# Editing a minibinder against 2-C-methyl-D-erythritol 2,4-cyclodiphosphate synthase

The target is 2-C-methyl-D-erythritol 2,4-cyclodiphosphate synthase from Actinomycetota.

Target sequence: MRVGLGVDAHRLEPGVPLVLGLIAFEHPTGLAGHSDGDVVAHAVCDALLAASGGPDIGVLFPSGADEWKGVTGAAMITHVLEWMAGEGAEPVNVHAVIVCESPRIGPHRDAMQEALTRALGAPVSVHATTTDQMGFTGRGEGISCQAVALVEMGG

Starting binder: GDDDDDDDFSDEEMIAAIMAEMKELLEELQKEINKSKNSEEQQDILEAFAEMAANLFWEALLKSDDFRNS

In silico complex, binder last:
Amino acid sequence: MRVGLGVDAHRLEPGVPLVLGLIAFEHPTGLAGHSDGDVVAHAVCDALLAASGGPDIGVLFPSGADEWKGVTGAAMITHVLEWMAGEGAEPVNVHAVIVCESPRIGPHRDAMQEALTRALGAPVSVHATTTDQMGFTGRGEGISCQAVALVEMGG
Amino acid sequence: GDDDDDDDFSDEEMIAAIMAEMKELLEELQKEINKSKNSEEQQDILEAFAEMAANLFWEALLKSDDFRNS
Repeated sequence: MRVGLGVDAHRLEPGVPLVLGLIAFEHPTGLAGHSDGDVVAHAVCDALLAASGGPDIGVLFPSGADEWKGVTGAAMITHVLEWMAGEGAEPVNVHAVIVCESPRIGPHRDAMQEALTRALGAPVSVHATTTDQMGFTGRGEGISCQAVALVEMGG
Repeated sequence: GDDDDDDDFSDEEMIAAIMAEMKELLEELQKEINKSKNSEEQQDILEAFAEMAANLFWEALLKSDDFRNS
């Protein structure tokens, strides 16, 4: 089994939709970018690619390519899984830690874990924490996620 | 000037130290996974190491933020 770490962080901007771990949140700010800004899905994808010896997420999803404009976290996961399958790699387990002052993740944690597990076809667990109002996440300026993945390389 | 260089030097040195710690963390994670007996142990190992990675990343962000505010 191979291990990988993925890290992602994005700034919160007013009037942008917020999606975290494939779950849409009703929130006054959201994470901007060329994708849907789902830092949880991004960190998961990076962890899976790292564990399977793959390219960075930016190589698979070039920001200048029209094909990937507005791509959802779910679609990114699907594409990463297709790439991994072509390499004989399969996800085994993923754990993600979300550092988020607002919104509260707790009420949505089970739905997020279920959506990510369904998308991956392997168990995904999620933990959420704050930094007690310290740093950019504590100031509500952004959200970060760190994910660790197990991948089986097979024949 | 030199004061700006001190800020850049401090950030570069901190980033390099964090990257070295992340590399060691990943090596230990791989060793613990290799020793694991079942999926339950593997999940426990992943959770512990993801928490350590989150704390390490967060510690780096706090040092950068504190330095910028001082």

Every structure and binding effect described here comes from prediction, not laboratory measurement.

## Ile33Phe

Q: Could Ile33Phe weaken the predicted interaction with the target?

A: Yes, it likely does. Ile33, in the binder's first helix, rests against target Val3 and Leu150. The mutant has no reliable placement, so its contacts are unknown, but a rigid ring may be too bulky here. The starting design remains the incumbent.

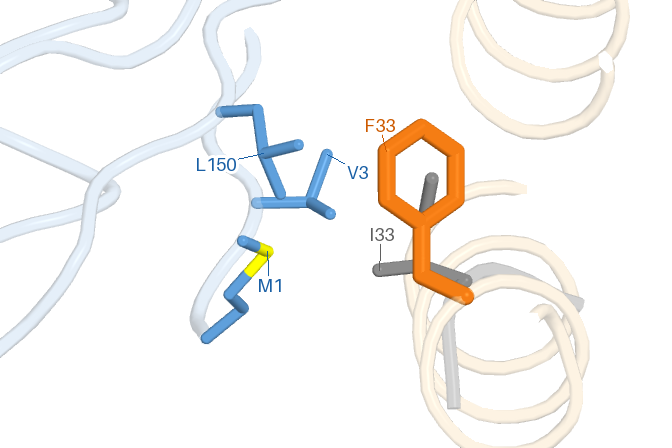
Ile33Phe near target Met1, Val3 and Leu150, with the old side chain gray, the new one orange and target residues blue. Dashes in these pictures mark polar contacts in a single prediction; the description keeps to bonds found in a majority of the models.

## Asn34Phe and Gln43Tyr

Q: Is the mutant with Asn34Phe and Gln43Tyr predicted to bind more weakly than the incumbent, or more strongly?

A: More weakly, most likely. Asn34 only grazes target Met1, while Gln43, in the second helix, brushes target Asn93 and Ser125. With both made aromatic, the pose is uncertain and neither can be singled out. Both are dropped.

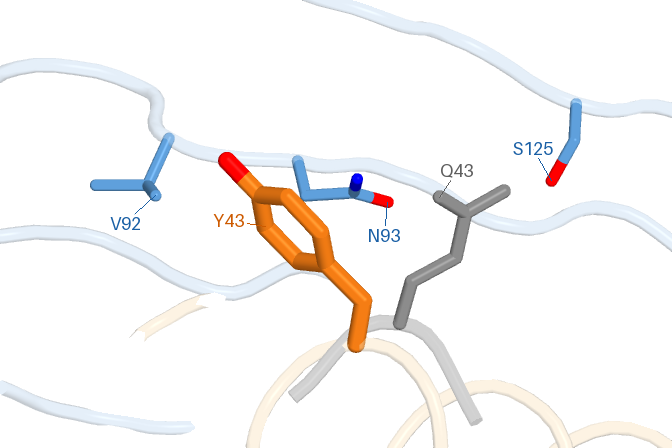
Gln43Tyr near target Val92, Asn93 and Ser125.

## Glu51Phe

Q: Is Glu51Phe expected to increase affinity?

A: Yes, an increase is expected. Glu51, in the second helix, hydrogen-bonds to target His127. Phenylalanine instead lies against both His127 and Val97, suggesting that covering these strand residues with a nonpolar ring is worth more than the bond. This mutant becomes the incumbent.

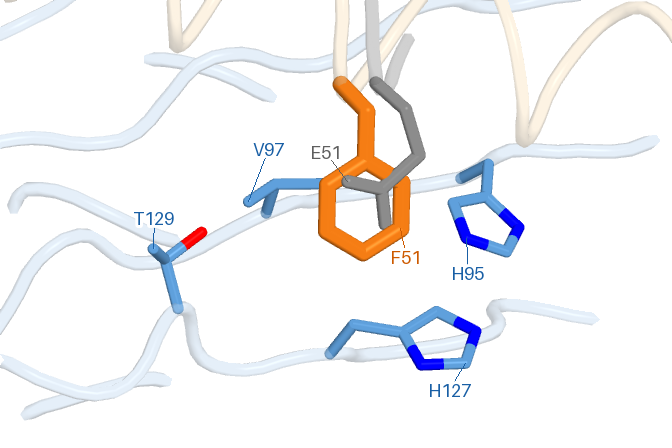
Glu51Phe near target His95, Val97, His127 and Thr129.

## Ala53Val

Q: Does predicted binding rise after Ala53Val?

A: No, it is expected to fall. Ala53, in the second helix, touches target Gln146. Valine also reaches target Leu5, but binder Glu47 loses target His127. The branched side chain may nudge the helix out of position, so alanine stays.

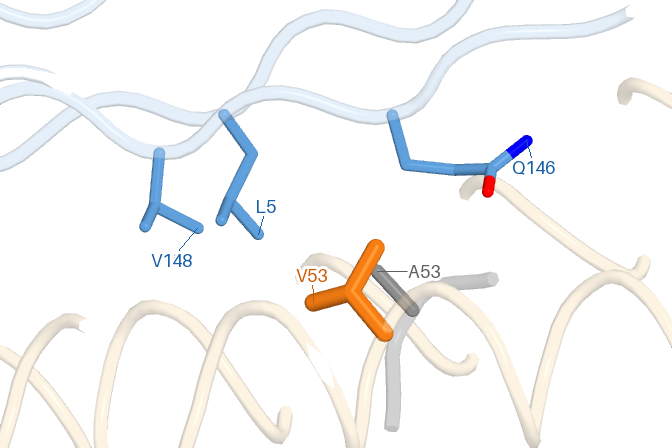
Ala53Val near target Leu5, Gln146 and Val148.

## Trp58Met

Q: In which direction does Trp58Met push modelled binding?

A: Upward, in the prediction. In the incumbent's second helix, Trp58 merely skims target Met134. Methionine settles against target Val99, Thr129 and Thr131, probably because a flexible chain can follow a surface that the broad ring cannot. The edit is carried forward.

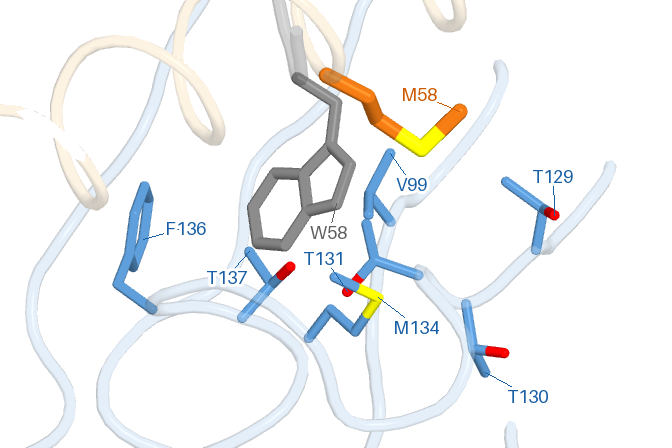
Trp58Met near target Val99, Thr129, Thr131 and Met134.

## Asn34Gly

Q: I need a binder at least as good as the incumbent. Does Asn34Gly clear that bar?

A: No, it is predicted to fall far short, with no dependable pose. Asn34's faint contact with target Met1 hardly explains this. Glycine may instead destabilize the first helix beside binder Ile33. Asparagine stays.

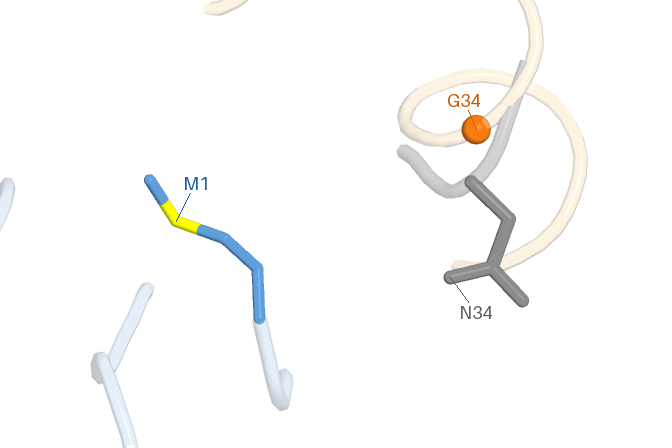
Asn34Gly near target Met1.

## Leu61Glu

Q: Could Leu61Glu weaken the predicted interaction?

A: Unlikely; it is expected to strengthen it. Leu61, late in the second helix, leans on target Phe136. Glutamate keeps that contact, adds Gly135 and Thr137, and hydrogen-bonds to the backbone of Phe136 and Thr137 and to the threonine's side chain. These groups, where a target loop enters a helix, seem well placed for a carboxylate.

Binder Phe57 also gains target Phe136, although binder Arg68 now sits near the similarly charged target Arg139. This mutant is the new incumbent.

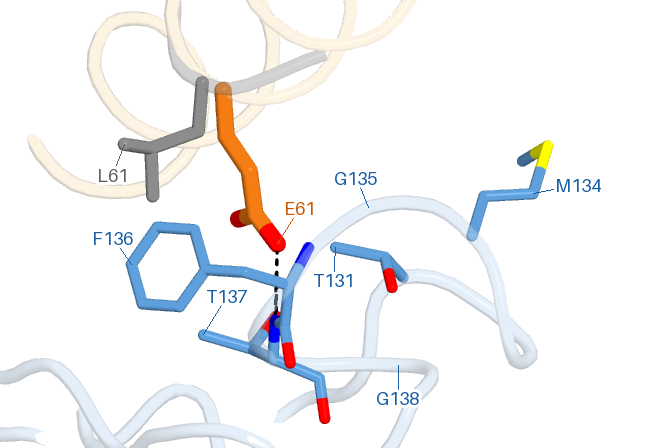
Leu61Glu near target Gly135, Phe136 and Thr137.

## Gln42Glu and Leu46Phe

Q: Is the mutant with Gln42Glu and Leu46Phe predicted to bind more weakly or more strongly?

A: Much more weakly, most likely, and its placement is uncertain. In the second helix, Gln42 touches target Leu150, and Leu46 nestles among target Asn93, His95, Val148 and Leu150. The ring could crowd this patch, or the charge could suit its leucine neighbour poorly. Neither edit is kept.

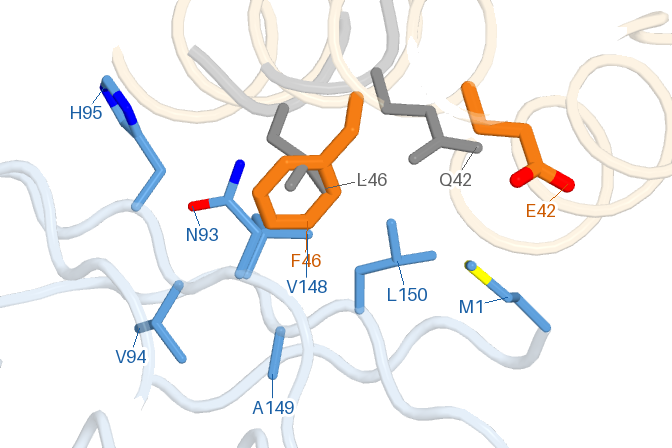
Leu46Phe and Gln42Glu near target Asn93, His95, Val148 and Leu150.

## Leu46Ile

Q: Is Leu46Ile expected to increase affinity?

A: No, essentially no change is expected. Isoleucine retains leucine's partners and adds target Val94. Binder Gln43 gains hydrogen bonds to target Asn93 and Ser125, while binder Glu47 loses target His127. Either similarly sized hydrophobe seems to fit, and the incumbent keeps leucine.

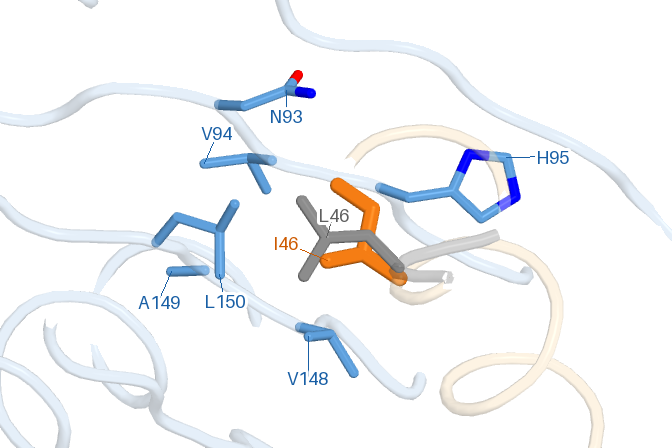
Leu46Ile near target Asn93, Val94, His95, Val148 and Leu150.

## Asp2Asn and Asp11Ile

Q: Does computed binding rise after Asp2Asn and Asp11Ile?

A: Yes, it is predicted to rise. Neither aspartate has a lasting target contact, nor does the new Asn2 in the binder's opening loop. Ile11, early in the first helix, meets target Ala9 and Phe136, while binder Ile15 gains target Val7 and binder Phe57 gains target Ala9. A larger hydrophobic interface is a plausible reason, though neither edit is tested alone. Both join the incumbent.

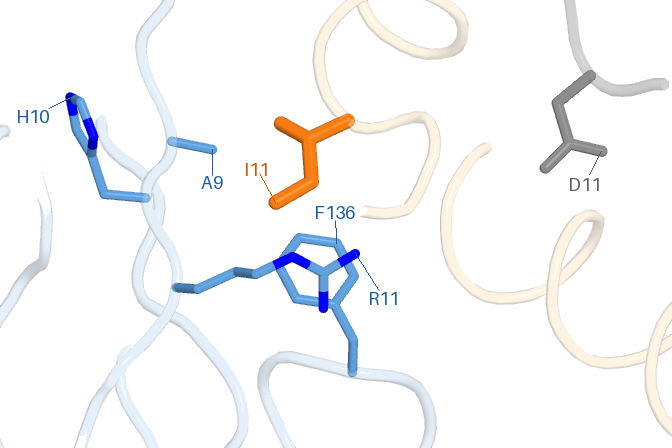
Asp11Ile near target Ala9, His10, Arg11 and Phe136, with the old binder overlaid on the new pose.

## Asn34Asp and Ala50Trp

Q: In which direction do Asn34Asp and Ala50Trp push predicted binding?

A: Sharply downward, as modelled. Asp34, like asparagine, scarcely meets target Met1. In the second helix, Ala50 touches target His95, and tryptophan extends to Ala96, Val97, His127 and Val148 as well. Contacts shift elsewhere: binder Ile11, Leu29 and Gln42 lose target Phe136, Val148 and Leu150, respectively. The ring may wedge the binder out of place, but Asp34 could contribute. Both are discarded.

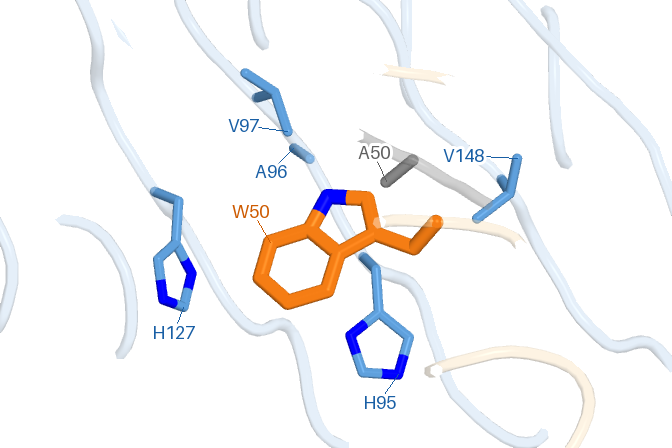
Ala50Trp near target His95, Ala96, Val97, His127 and Val148.

## Ile11Phe and Gln30Lys

Q: I need to match or beat the incumbent. Does the mutant with Ile11Phe and Gln30Lys manage it?

A: No, it is predicted to fall short. Phe11 keeps target Ala9 and Phe136 and adds His10, Arg11 and Gly142. Gln30, in the first helix, hydrogen-bonds to the backbone of target Met1 and Val3, whereas lysine only rests against Val3. The lost bonds may outweigh the added surface, though the effects cannot be separated. The incumbent stands.

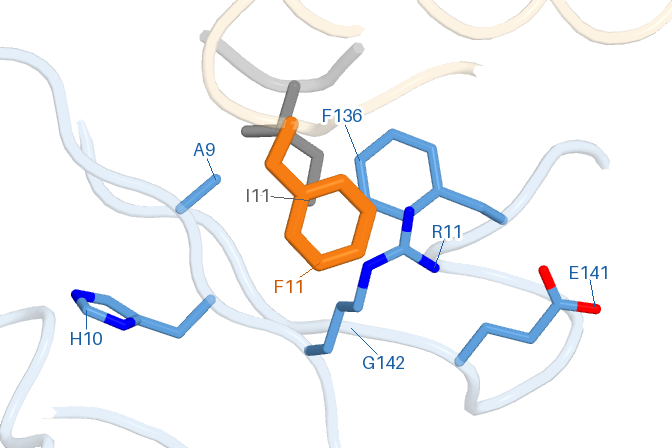
Ile11Phe near target Ala9, His10, Arg11, Phe136 and Gly142.

## Gly1Asn

Q: Could Gly1Asn weaken the modelled interaction?

A: Unlikely; it is expected to stay similar. Neither residue makes a persistent target contact from the tip of the binder's opening loop, which fits the neutral result. Glycine stays.

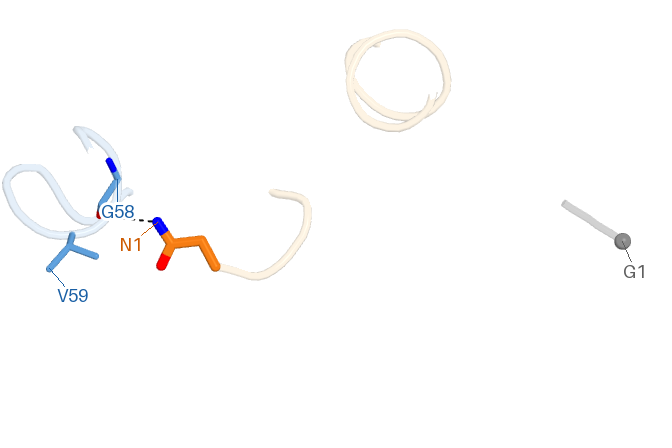
Gly1Asn with target Gly58 and Val59, the old binder overlaid on the new pose.

## Leu62Ile

Q: Is the Leu62Ile mutant predicted to bind more weakly or more strongly?

A: Probably neither; the two are roughly equal in the prediction. From the second helix, both side chains touch Met134 in a target loop, which apparently accepts either shape. The incumbent is unchanged.

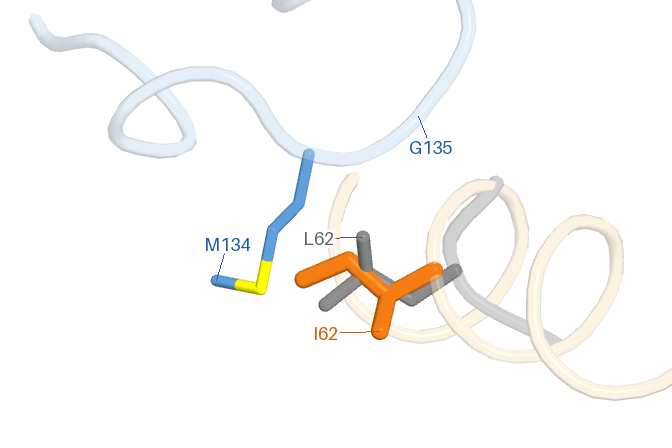
Leu62Ile near target Met134 and Gly135.

## Glu47Gly and Glu61Lys

Q: Are Glu47Gly and Glu61Lys expected to increase affinity?

A: No, a large decrease is expected. Glu47 lies against target His95 and His127, while glycine hardly reaches His95 and may loosen the second helix. Lys61 cannot accept hydrogen bonds as glutamate does; it loses target Phe136 and Thr137 and only brushes Glu141. Binder Met14 also loses target Phe136. Either edit could be costly, and neither is kept.

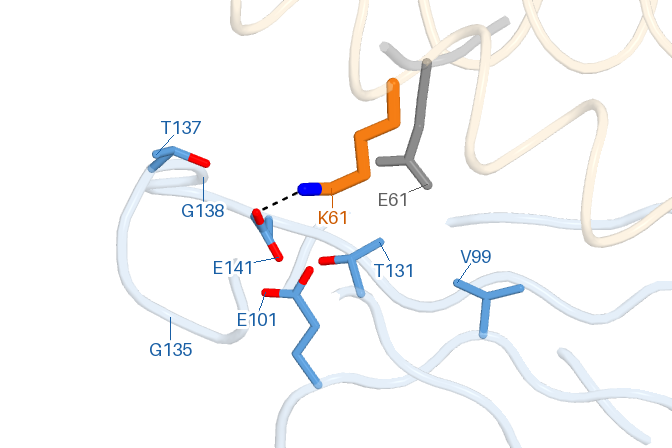
Glu61Lys near target Gly135, Thr137 and Glu141.

## Gln30Trp

Q: Does modelled binding rise after Gln30Trp?

A: No, it is predicted to fall. Tryptophan still touches target Val3 and bonds to Met1's backbone, but loses glutamine's bond to Val3's backbone. Binder Leu26 and Ile33 also lose target Val3, despite gains elsewhere along the first helix. As with lysine, the replacement seems unable to reproduce the amide's hold on the target backbone. Glutamine stays.

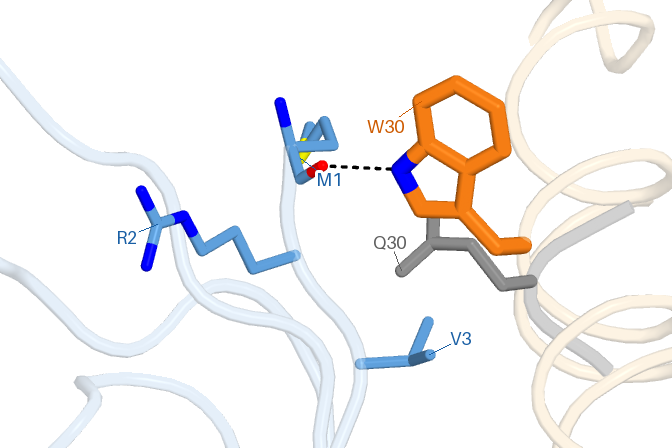
Gln30Trp near target Met1, Arg2 and Val3.

## Ile11Met and Ile33Val

Q: In which direction do Ile11Met and Ile33Val push computed binding?

A: Downward, by prediction. Met11 gives up isoleucine's contacts with target Ala9 and Phe136 and finds no stable substitute. Val33 still touches target Val3 and Leu150. The loss at binder position 11 is the visible suspect, but the smaller valine may also fit less snugly. Both are dropped.

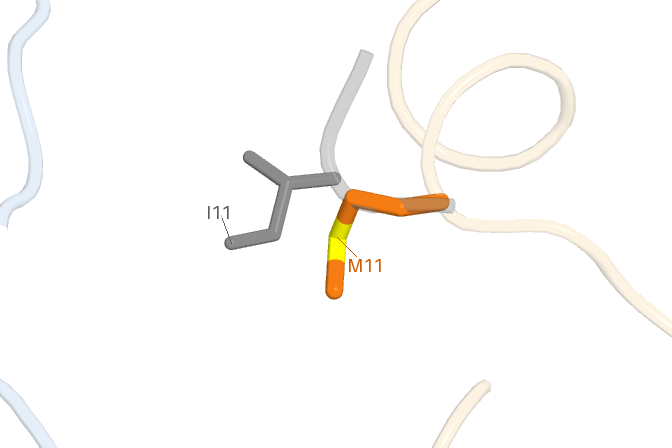
Ile11Met, with the old binder overlaid on the new pose and no target residue near enough to draw.

## Asp6Ala

Q: I need a binder no worse than the incumbent. Does Asp6Ala qualify?

A: Yes, it is predicted to match it. Neither residue engages the target steadily from the opening loop, so this charge appears dispensable. Without a gain, the incumbent stays.

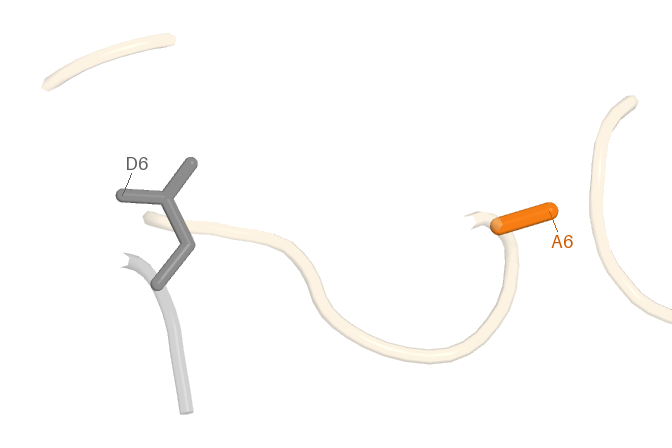
Asp6Ala, with the old binder overlaid on the new pose and no target residue near enough to draw.

## What this target wants from a binder

The best design carries Asp2Asn, Asp11Ile, Glu51Phe, Trp58Met and Leu61Glu. It is predicted to bind far better than the starting design, with a confidently modelled interface.

Final binder: GNDDDDDDFSIEEMIAAIMAEMKELLEELQKEINKSKNSEEQQDILEAFAFMAANLFMEAELKSDDFRNS

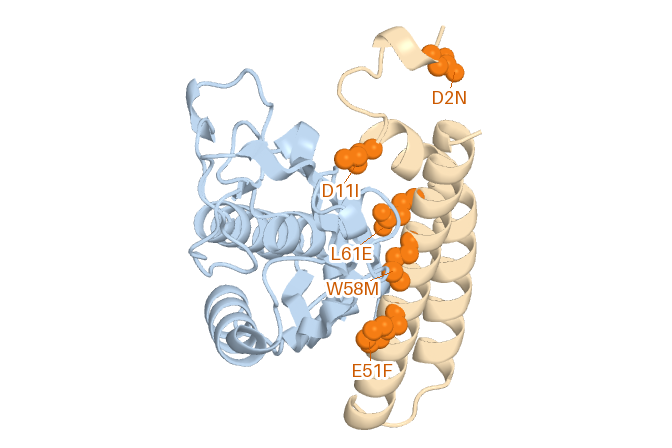
The final complex, with the target pale blue, the binder pale orange and side chains that differ from the start as orange spheres.

The predictions favor well-fitted nonpolar side chains over the target's strands: binder Ile33 against target Val3 and Leu150, leucine or isoleucine at 46 against Val148 and Leu150, Phe51 against Val97 and His127, and Met58 against Val99, Thr129 and Thr131. Binder Ile11 and Phe57 cover target Ala9 and Phe136, and leucine or isoleucine at 62 suits target Met134.

They also favor polar anchors: binder Gln30 bonding to the backbone of target Met1 and Val3, and binder Glu61 to target Phe136 and Thr137. Binder Asp65 forms a salt bridge with target Arg139, though no mutant tests it.

They disfavor extra bulk at binder positions 33 and 53, tryptophan at 30 and glycine at 34. Paired edits cast less certain doubt on aromatics at 46 and 50, glycine at 47 and lysine at 30 or 61. Touching more of the target is not enough: fit and preserved hydrogen bonds appear to matter more.